Student: The target is an SCP domain-containing protein from the tapeworm Mesocestoides, possibly just one domain of it.

Target sequence: MQKLISLLSVLWLGSVQCLTTDERDAALQYLTQLRENVQPPASNMMLLNYSVELEQMAERYLSRCLGKYPDPSVDTEFNGTAMMIKTYSPHKPTVLQYLQDVQSNAYLCDSQHLQFAFCQSYRKMLWAQSTEVGCAIHFCGLSGQSNYLVGCLYKPGETVPPQKTYEVGESCRQCPHGYTCYRKQCKQAPTSKESTST

Starting binder, an 82-residue minibinder: SLDDLPEELIDALREYARHNFGDDVELEMVDDDEYDEDDDENVIYVGENDGEILLAISGDPALSQVLSGDKVTRIRAKKVSQ

Predicted starting complex, target first:
């Protein structure tokens, strides 16, 4: 009984479209490299860590197949987060492909008075305060079309991020107290007690 | 007519269309009477609110923000045949 229940639970979770470790690493590595190499340099860019919790939140939201951003006034669990989303059809994308697509359009995001809607996604990728990211893909094949929703969820985040996403200056110069510099990004050092107990 | 739009907006529309729909496209304004909801392929939506302009294509998750503007202009990108 116990082994059968455990097996069924594992099968159920596997069919809910979790990303592989390789897919998570590819997304995280790309974002880390992008944030490392911003021009002009960022003085306060935080290092991202991958969050399976945020991945699960993203997948659950994408499974509603709404094609719009979450509204924190309705879906309050998204308060203090930022989500980027895109529809792909007819071929299933990778998360890495989506992130690369956003970056390839970034040159269109420089205007002060003309804003492309996708520039919100670009700014979410580069918002200095974010420390966690999780991504998901969901198949939304309704009406005879193969539609895939792809998204990434960041925390901390803003639903509509400001145009200025980081402070310009020498890398890590404005890291919070107690942080170290790693790949031009602010990394929180573990506490001695916290490190000892794990 | 496209000629009635500010030059900066026309330039932005051309860059956006070229990047998203490919080279060798021409832009045309879509009249409300000619607009078909089922044929929104290669359409750029331009929403205007208090001097701010937001641009989106079909399927953009922020499209509802564009469509909620006081004035919405639709620009189709059409391929120029060789």
């Amino acid at each position: 009984m116990q082994k059968l229940i455990s097996l069924l639970s594992v099968l159920w979770l596997g069919s809910v479209q979790c990303l592989t470790t390789d897919e998570r690493d590819a997304a995280l590595q790309y974002l880390t490299q992008l944030r490392e190499n911003v021009q002009p340099p960022a003085s306060n860019m935080m290092l991202l860590n991958y969050s399976v919790e945020l991945e699960q939140m993203a997948e659950r939201y994408l499974s509603r197949c709404l094609g719009k951003y979450p509204d924190p006034s309705v879906d309050t669990e998204f308060n203090g987060t930022a989500m980027m989303i895109k529809t792909y059809s007819p071929h299933k994308p990778t998360v890495l492909q989506y992130l690369q697509d956003v970056q390839s359009n970034a040159y269109l995001c420089d205007s002060q008075h003309l804003q492309f809607a996708f520039c919100q996604s670009y700014r979410k990728m580069l918002w200095a305060q974010s420390t966690e990211v999780g991504c998901a893909i969901h198949f939304c094949g309704l009406s005879g079309q193969s539609n895939y929703l792809v998204g990434c969820l960041y925390k901390p985040g803003e639903t509509v991020p400001p145009q200025k996403t980081y402070e310009v200056g020498e890398s890590c110069r404005q890291c919070p107290h107690g942080y170290t510099c790693y790949r031009k990004q602010c990394k929180q050092a573990p506490t001695s007690k916290e490190s000892t107990s794990t | 007519s496209l000629d009635d739009l500010p030059e900066e907006l026309i330039d932005a529309l051309r860059e956006y269309a070229r990047h998203n729909f490919g080279d060798d496209v021409e832009l045309e304004m879509v009249d409300d009477d000619e607009y078909d909801e089922d044929d929104d392929e290669n359409v750029i939506y331009v929403g205007e609110n208090d001097g701010e302009i937001l641009l989106a294509i079909s399927g953009d998750p922020a499209l509802s923000q564009v469509l909620s503007g006081d004035k919405v202009t639709r620009i189709r990108a059409k391929k120029v045949s060789q």

Where do they meet?

Tutor: The site includes the target's strand at L114 to F116, helical residues such as N105, L108 and F118, and a patch around Y69 and I85. The binder approaches with helix 1, strand 3 and helix 2. All structures and outcomes here are computed, so any effect on binding may be mistaken.

Student: What does the binder replacement L55K do?

Tutor: L55, in strand 3, rests against the target's L114 and F116 and makes backbone hydrogen bonds with Q115 and A117. The replacement is computed to be strongly unfavorable, leaving no reliable placement for the binder. Lysine probably puts a charge where a hydrophobic side chain belongs.

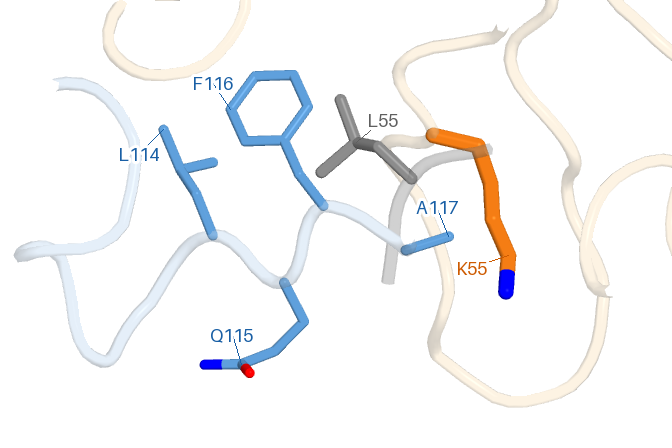
L55K beside target L114, Q115, F116 and A117, with the old side chain gray, the new one orange and target residues blue. Throughout, dashed lines are the polar contacts of just the one model drawn; a bond that most other predictions lack is treated as absent in the text.

Student: And E52T, on the same strand?

Tutor: E52 only grazes the target's H113. The mutant is about as likely to bind, by the model, so the starting design remains the current lead. Threonine touches target Q115, to no evident benefit.

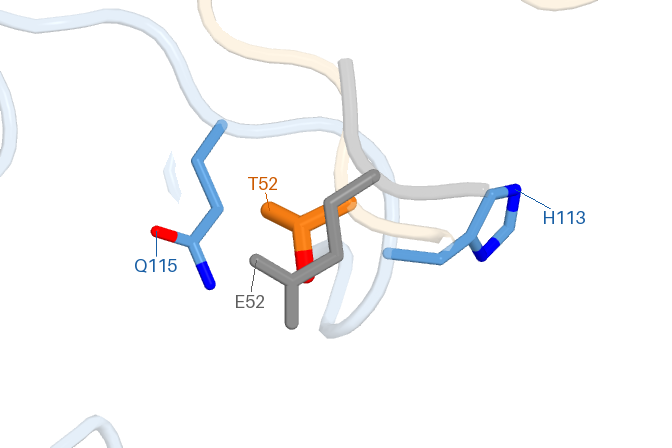
E52T with target H113 and Q115.

Student: What about H19K with L55F?

Tutor: H19, in helix 1, hydrogen-bonds to the target's N105, while L55 lies against L114 and F116. This pair is expected to hurt badly, and the model cannot settle on a binding arrangement. Phenylalanine is hydrophobic but may fit poorly, though lysine could also be responsible.

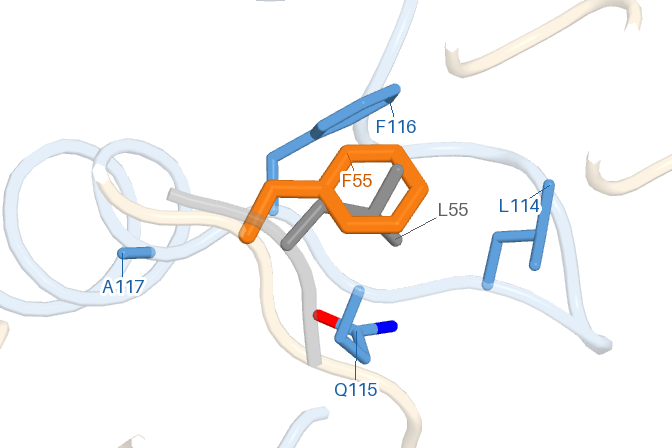
L55F with target L114, Q115, F116 and A117.

Student: How does E52P with L55N fare?

Tutor: E52 skims the target's H113, and L55 sits within the paired strand. The mutant is far less likely to bind, by the model, and has no dependable docking position. Proline may distort the strand and asparagine gives up hydrophobic surface, so either could be the cause.

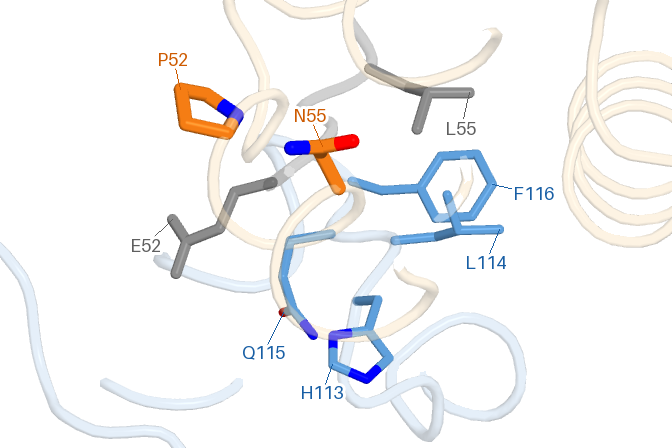
L55N and E52P, laid onto the earlier design's pose, with target H113, L114, Q115 and F116.

Student: What happens with E15Q?

Tutor: E15, in helix 1, leans on the target's L108. The replacement is computed to be favorable, and this mutant becomes the current lead. Glutamine keeps that contact, and binder H19 gains one with target F118. A neutral amide plausibly suits a neighboring leucine better than a charge does.

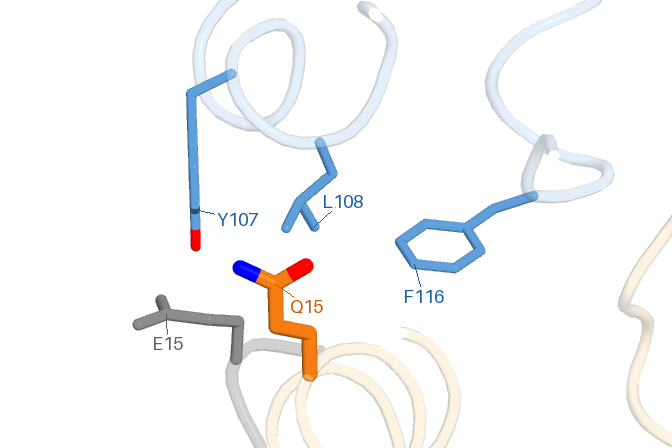
E15Q with target Y107, L108 and F116.

Student: And D38Y with S68A?

Tutor: Neither D38, in a loop, nor S68, in helix 2, steadily touches the target. Together the replacements are expected to hurt, so they are dropped. The new side chains also lack steady contacts. Binder E8 trades its hydrogen bond to H113 for contact with L114, while A12 loses L114 and H19 loses F118. Any effect seems indirect.

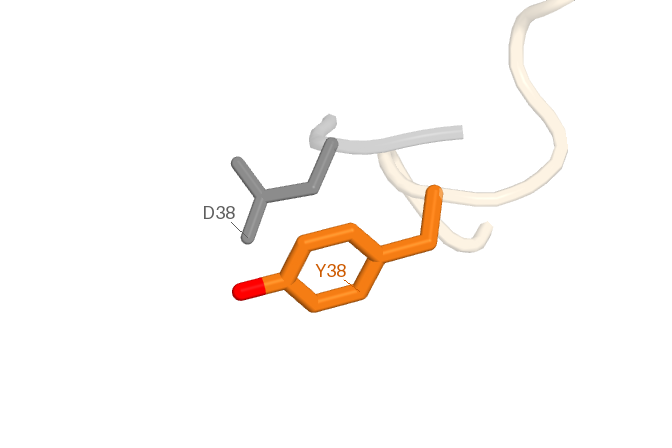
D38Y, with the old binder laid onto the new pose and no target residue close enough to draw.

Student: Suppose D38Y comes with R74F.

Tutor: Like D38, R74 in strand 4 has no lasting target contact. The combination is more likely to bind, by the model, and both replacements enter the current lead. Neither new residue holds a contact, but the binder shifts. Its E8 hydrogen-bonds to S111 instead of H113, and Q15 meets Y107, with a hydrogen bond involving backbone. A12 loses F116, and H19 no longer lies against N105. The shift may explain the gain, but neither replacement can be credited alone.

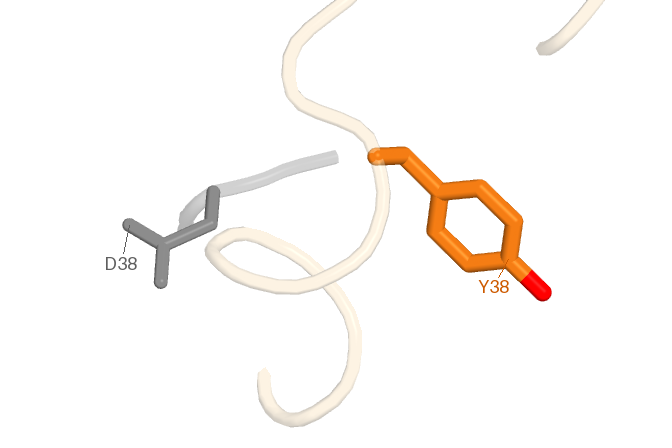
D38Y, with the old binder laid onto the new pose and no target residue within drawing range.

Student: What does I57T do?

Tutor: I57, in a loop, brushes the target's K86. The replacement is computed to be roughly neutral and is not kept. Threonine brushes K86 too. Binder E8 picks up H113 and L114, and A12 regains F116, without a net benefit.

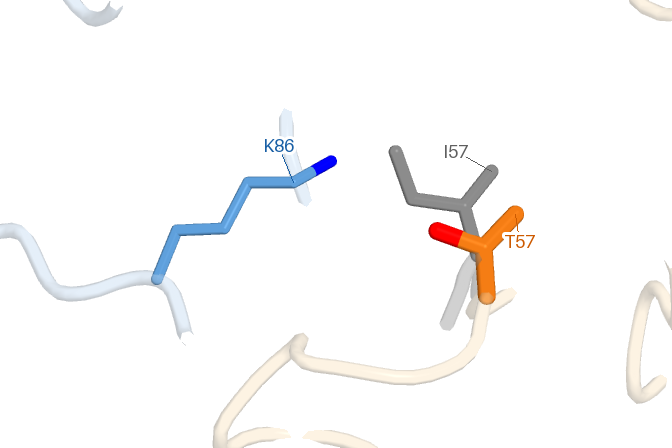
I57T with target K86.

Student: How about N20L with L55W?

Tutor: N20, in helix 1, hydrogen-bonds to the target's N105, and L55 contacts L114 and F116. The pair is computed to be highly unfavorable, with no trustworthy complex emerging. Leucine cannot make that side-chain hydrogen bond, and tryptophan may be too bulky. Their effects cannot be separated.

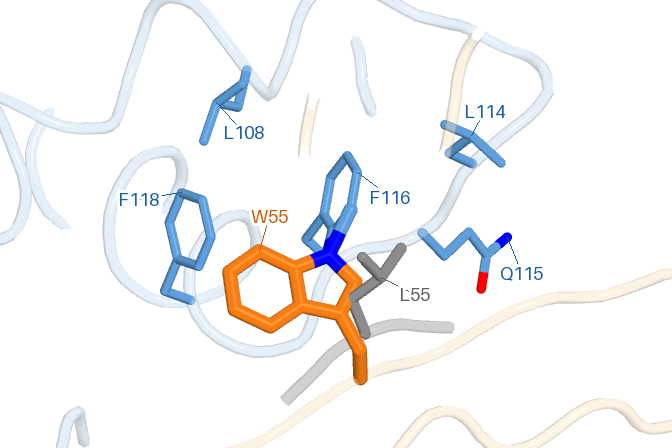
L55W with target L108, L114, Q115, F116 and F118.

Student: And Y16H with P61S?

Tutor: Y16, in helix 1, spans the target's N105, L108, F116 and F118. P61, in helix 2, nestles against K68, Y69 and I85. These replacements are expected to hurt considerably. Histidine retains only L108 and F116, whereas serine keeps proline's partners and adds a hydrogen bond to the I85 backbone. Reduced aromatic coverage is a plausible cause, but losing proline's rigidity could matter too.

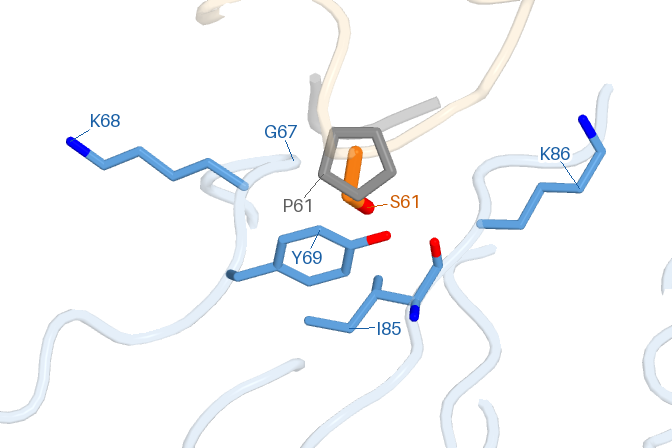
P61S with target G67, K68, Y69, I85 and K86.

Student: What comes of L63V?

Tutor: L63, in helix 2, makes no consistent target contact. The replacement is expected to help, and it joins the current lead. Valine makes none either, but binder P61 gains G67, E8 gains L114, and A12 moves from L114 to F116. Perhaps the smaller side chain adjusts how the binder sits.

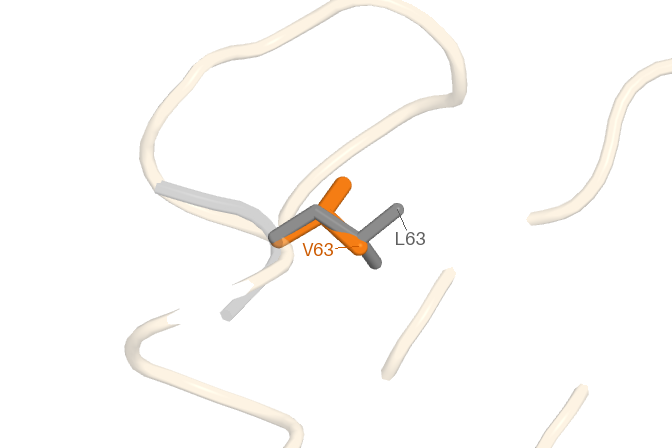
L63V, with no target residue close enough to draw.

Student: And G59Q?

Tutor: G59, in a loop, forms a backbone hydrogen bond with the target's T87. The mutant is much less likely to bind, by the model. Glutamine keeps the bond and touches K86 and T87, while binder D60 hydrogen-bonds to Y69. These added contacts don't explain the loss. The loop may need a backbone shape that glycine adopts more easily.

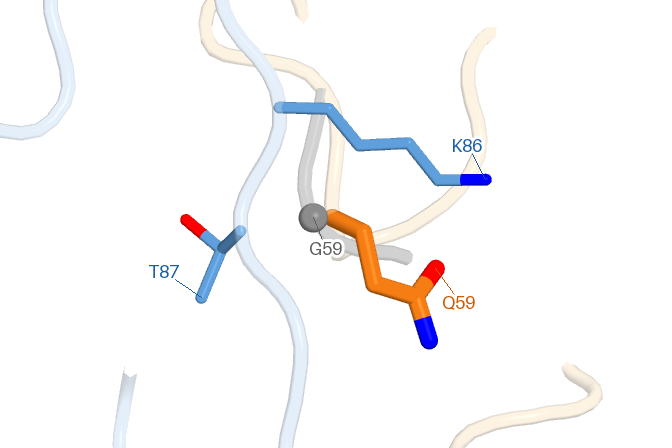
G59Q with target K86 and T87.

Student: What about V30I together with I57T?

Tutor: Both are in loops. V30 has no steady target partner, and I57 now lightly touches K86 and F118. The pair is computed to be favorable and is carried into the current lead. I30 still has no partner, and T57 grazes F116 and F118, which explains little. The earlier neutral result for I57T hints that V30I contributes, but that was on a different lead.

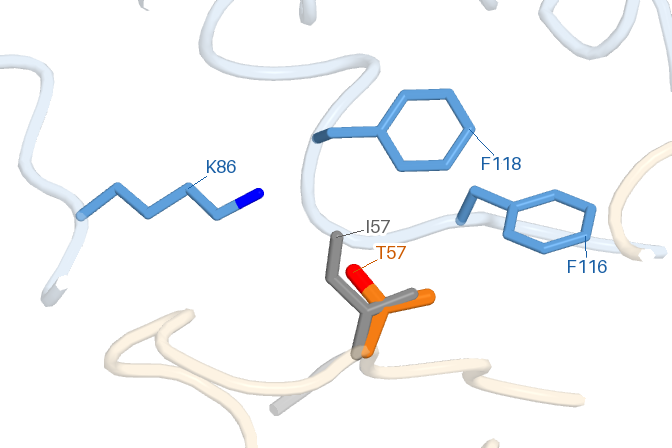
I57T with target K86, F116 and F118.

Student: How does A12V with P61A turn out?

Tutor: A12, in helix 1, touches the target's F116, and P61 meets G67, K68, Y69 and I85. The mutant is less likely to bind, by the model. Valine keeps F116, but alanine loses G67. Binder E8 switches from S111 to H113, Q15 stops resting on Y107, and T57 settles against F116. Valine might nudge helix 1, or alanine might loosen helix 2.

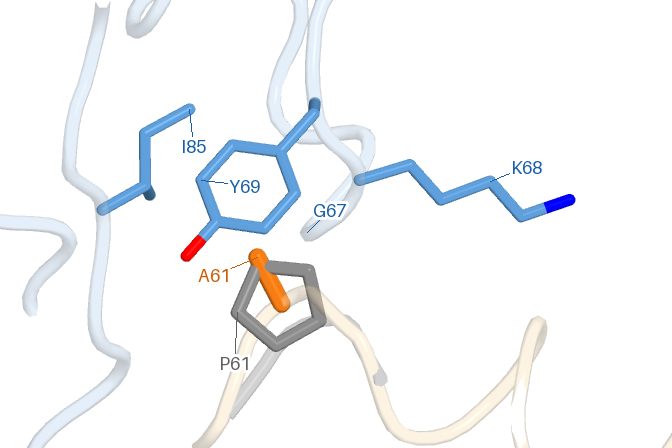
P61A with target G67, K68, Y69 and I85.

Student: And G59Q on the current lead?

Tutor: G59 still bonds through its backbone to the target's T87. The replacement is expected to hurt severely. This time glutamine has no steady contact. Binder Y16 loses N105 and L108, and Q15 loses its bond to Y107, although H19 bonds to N105 and Q65 to Q120. Both results fit a loop that relies on glycine's flexibility or small size.

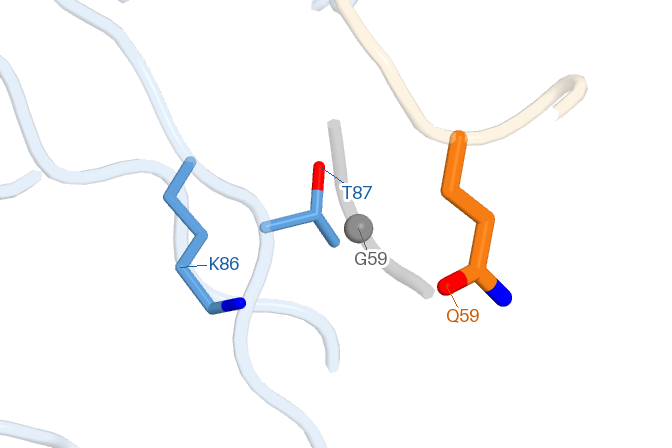
G59Q on the later lead, with target K86 and T87.

Student: Which design is best overall?

Tutor: The one carrying E15Q, V30I, D38Y, I57T, L63V and R74F. It is far more likely to bind than the start, by the model, and its predicted interface is confident. In it, Y38 reaches the target's Q145.

Final sequence: SLDDLPEELIDALRQYARHNFGDDVELEMIDDDEYDEYDDENVIYVGENDGEILLATSGDPAVSQVLSGDKVTFIRAKKVSQ

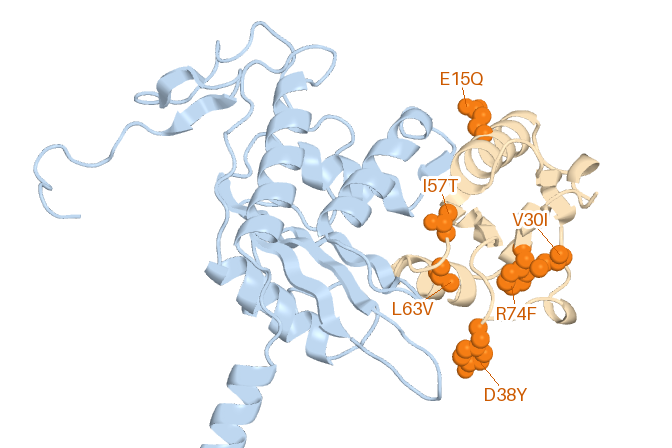
The final complex, with the target pale blue, the binder pale orange and side chains that differ from the start as orange spheres.

Student: So what does this target want from a binder?

Tutor: The predictions favor a strand that pairs, through binder I53 and L55, with the backbone of target H113, Q115 and A117. Hydrophobic L9, A12, I53 and L55 cover target L114 and F116, and aromatic Y16 spans L108, F116 and F118. Around them, neutral Q15 suits Y107 and L108, while polar E8, H19 and N20 bond to S111, S104 and N105 respectively. G59 meets the T87 backbone, and P61 fits against Y69 and I85.

They favor keeping leucine at 55 and glycine at 59, and avoiding lysine at 55 or glutamine at 59. The cases against other side chains at 55, and against replacing A12, Y16, H19, N20 or P61, rest on paired replacements and are less certain. Positions away from the interface also deserve attention, since extra contacts alone do not ensure better predicted binding.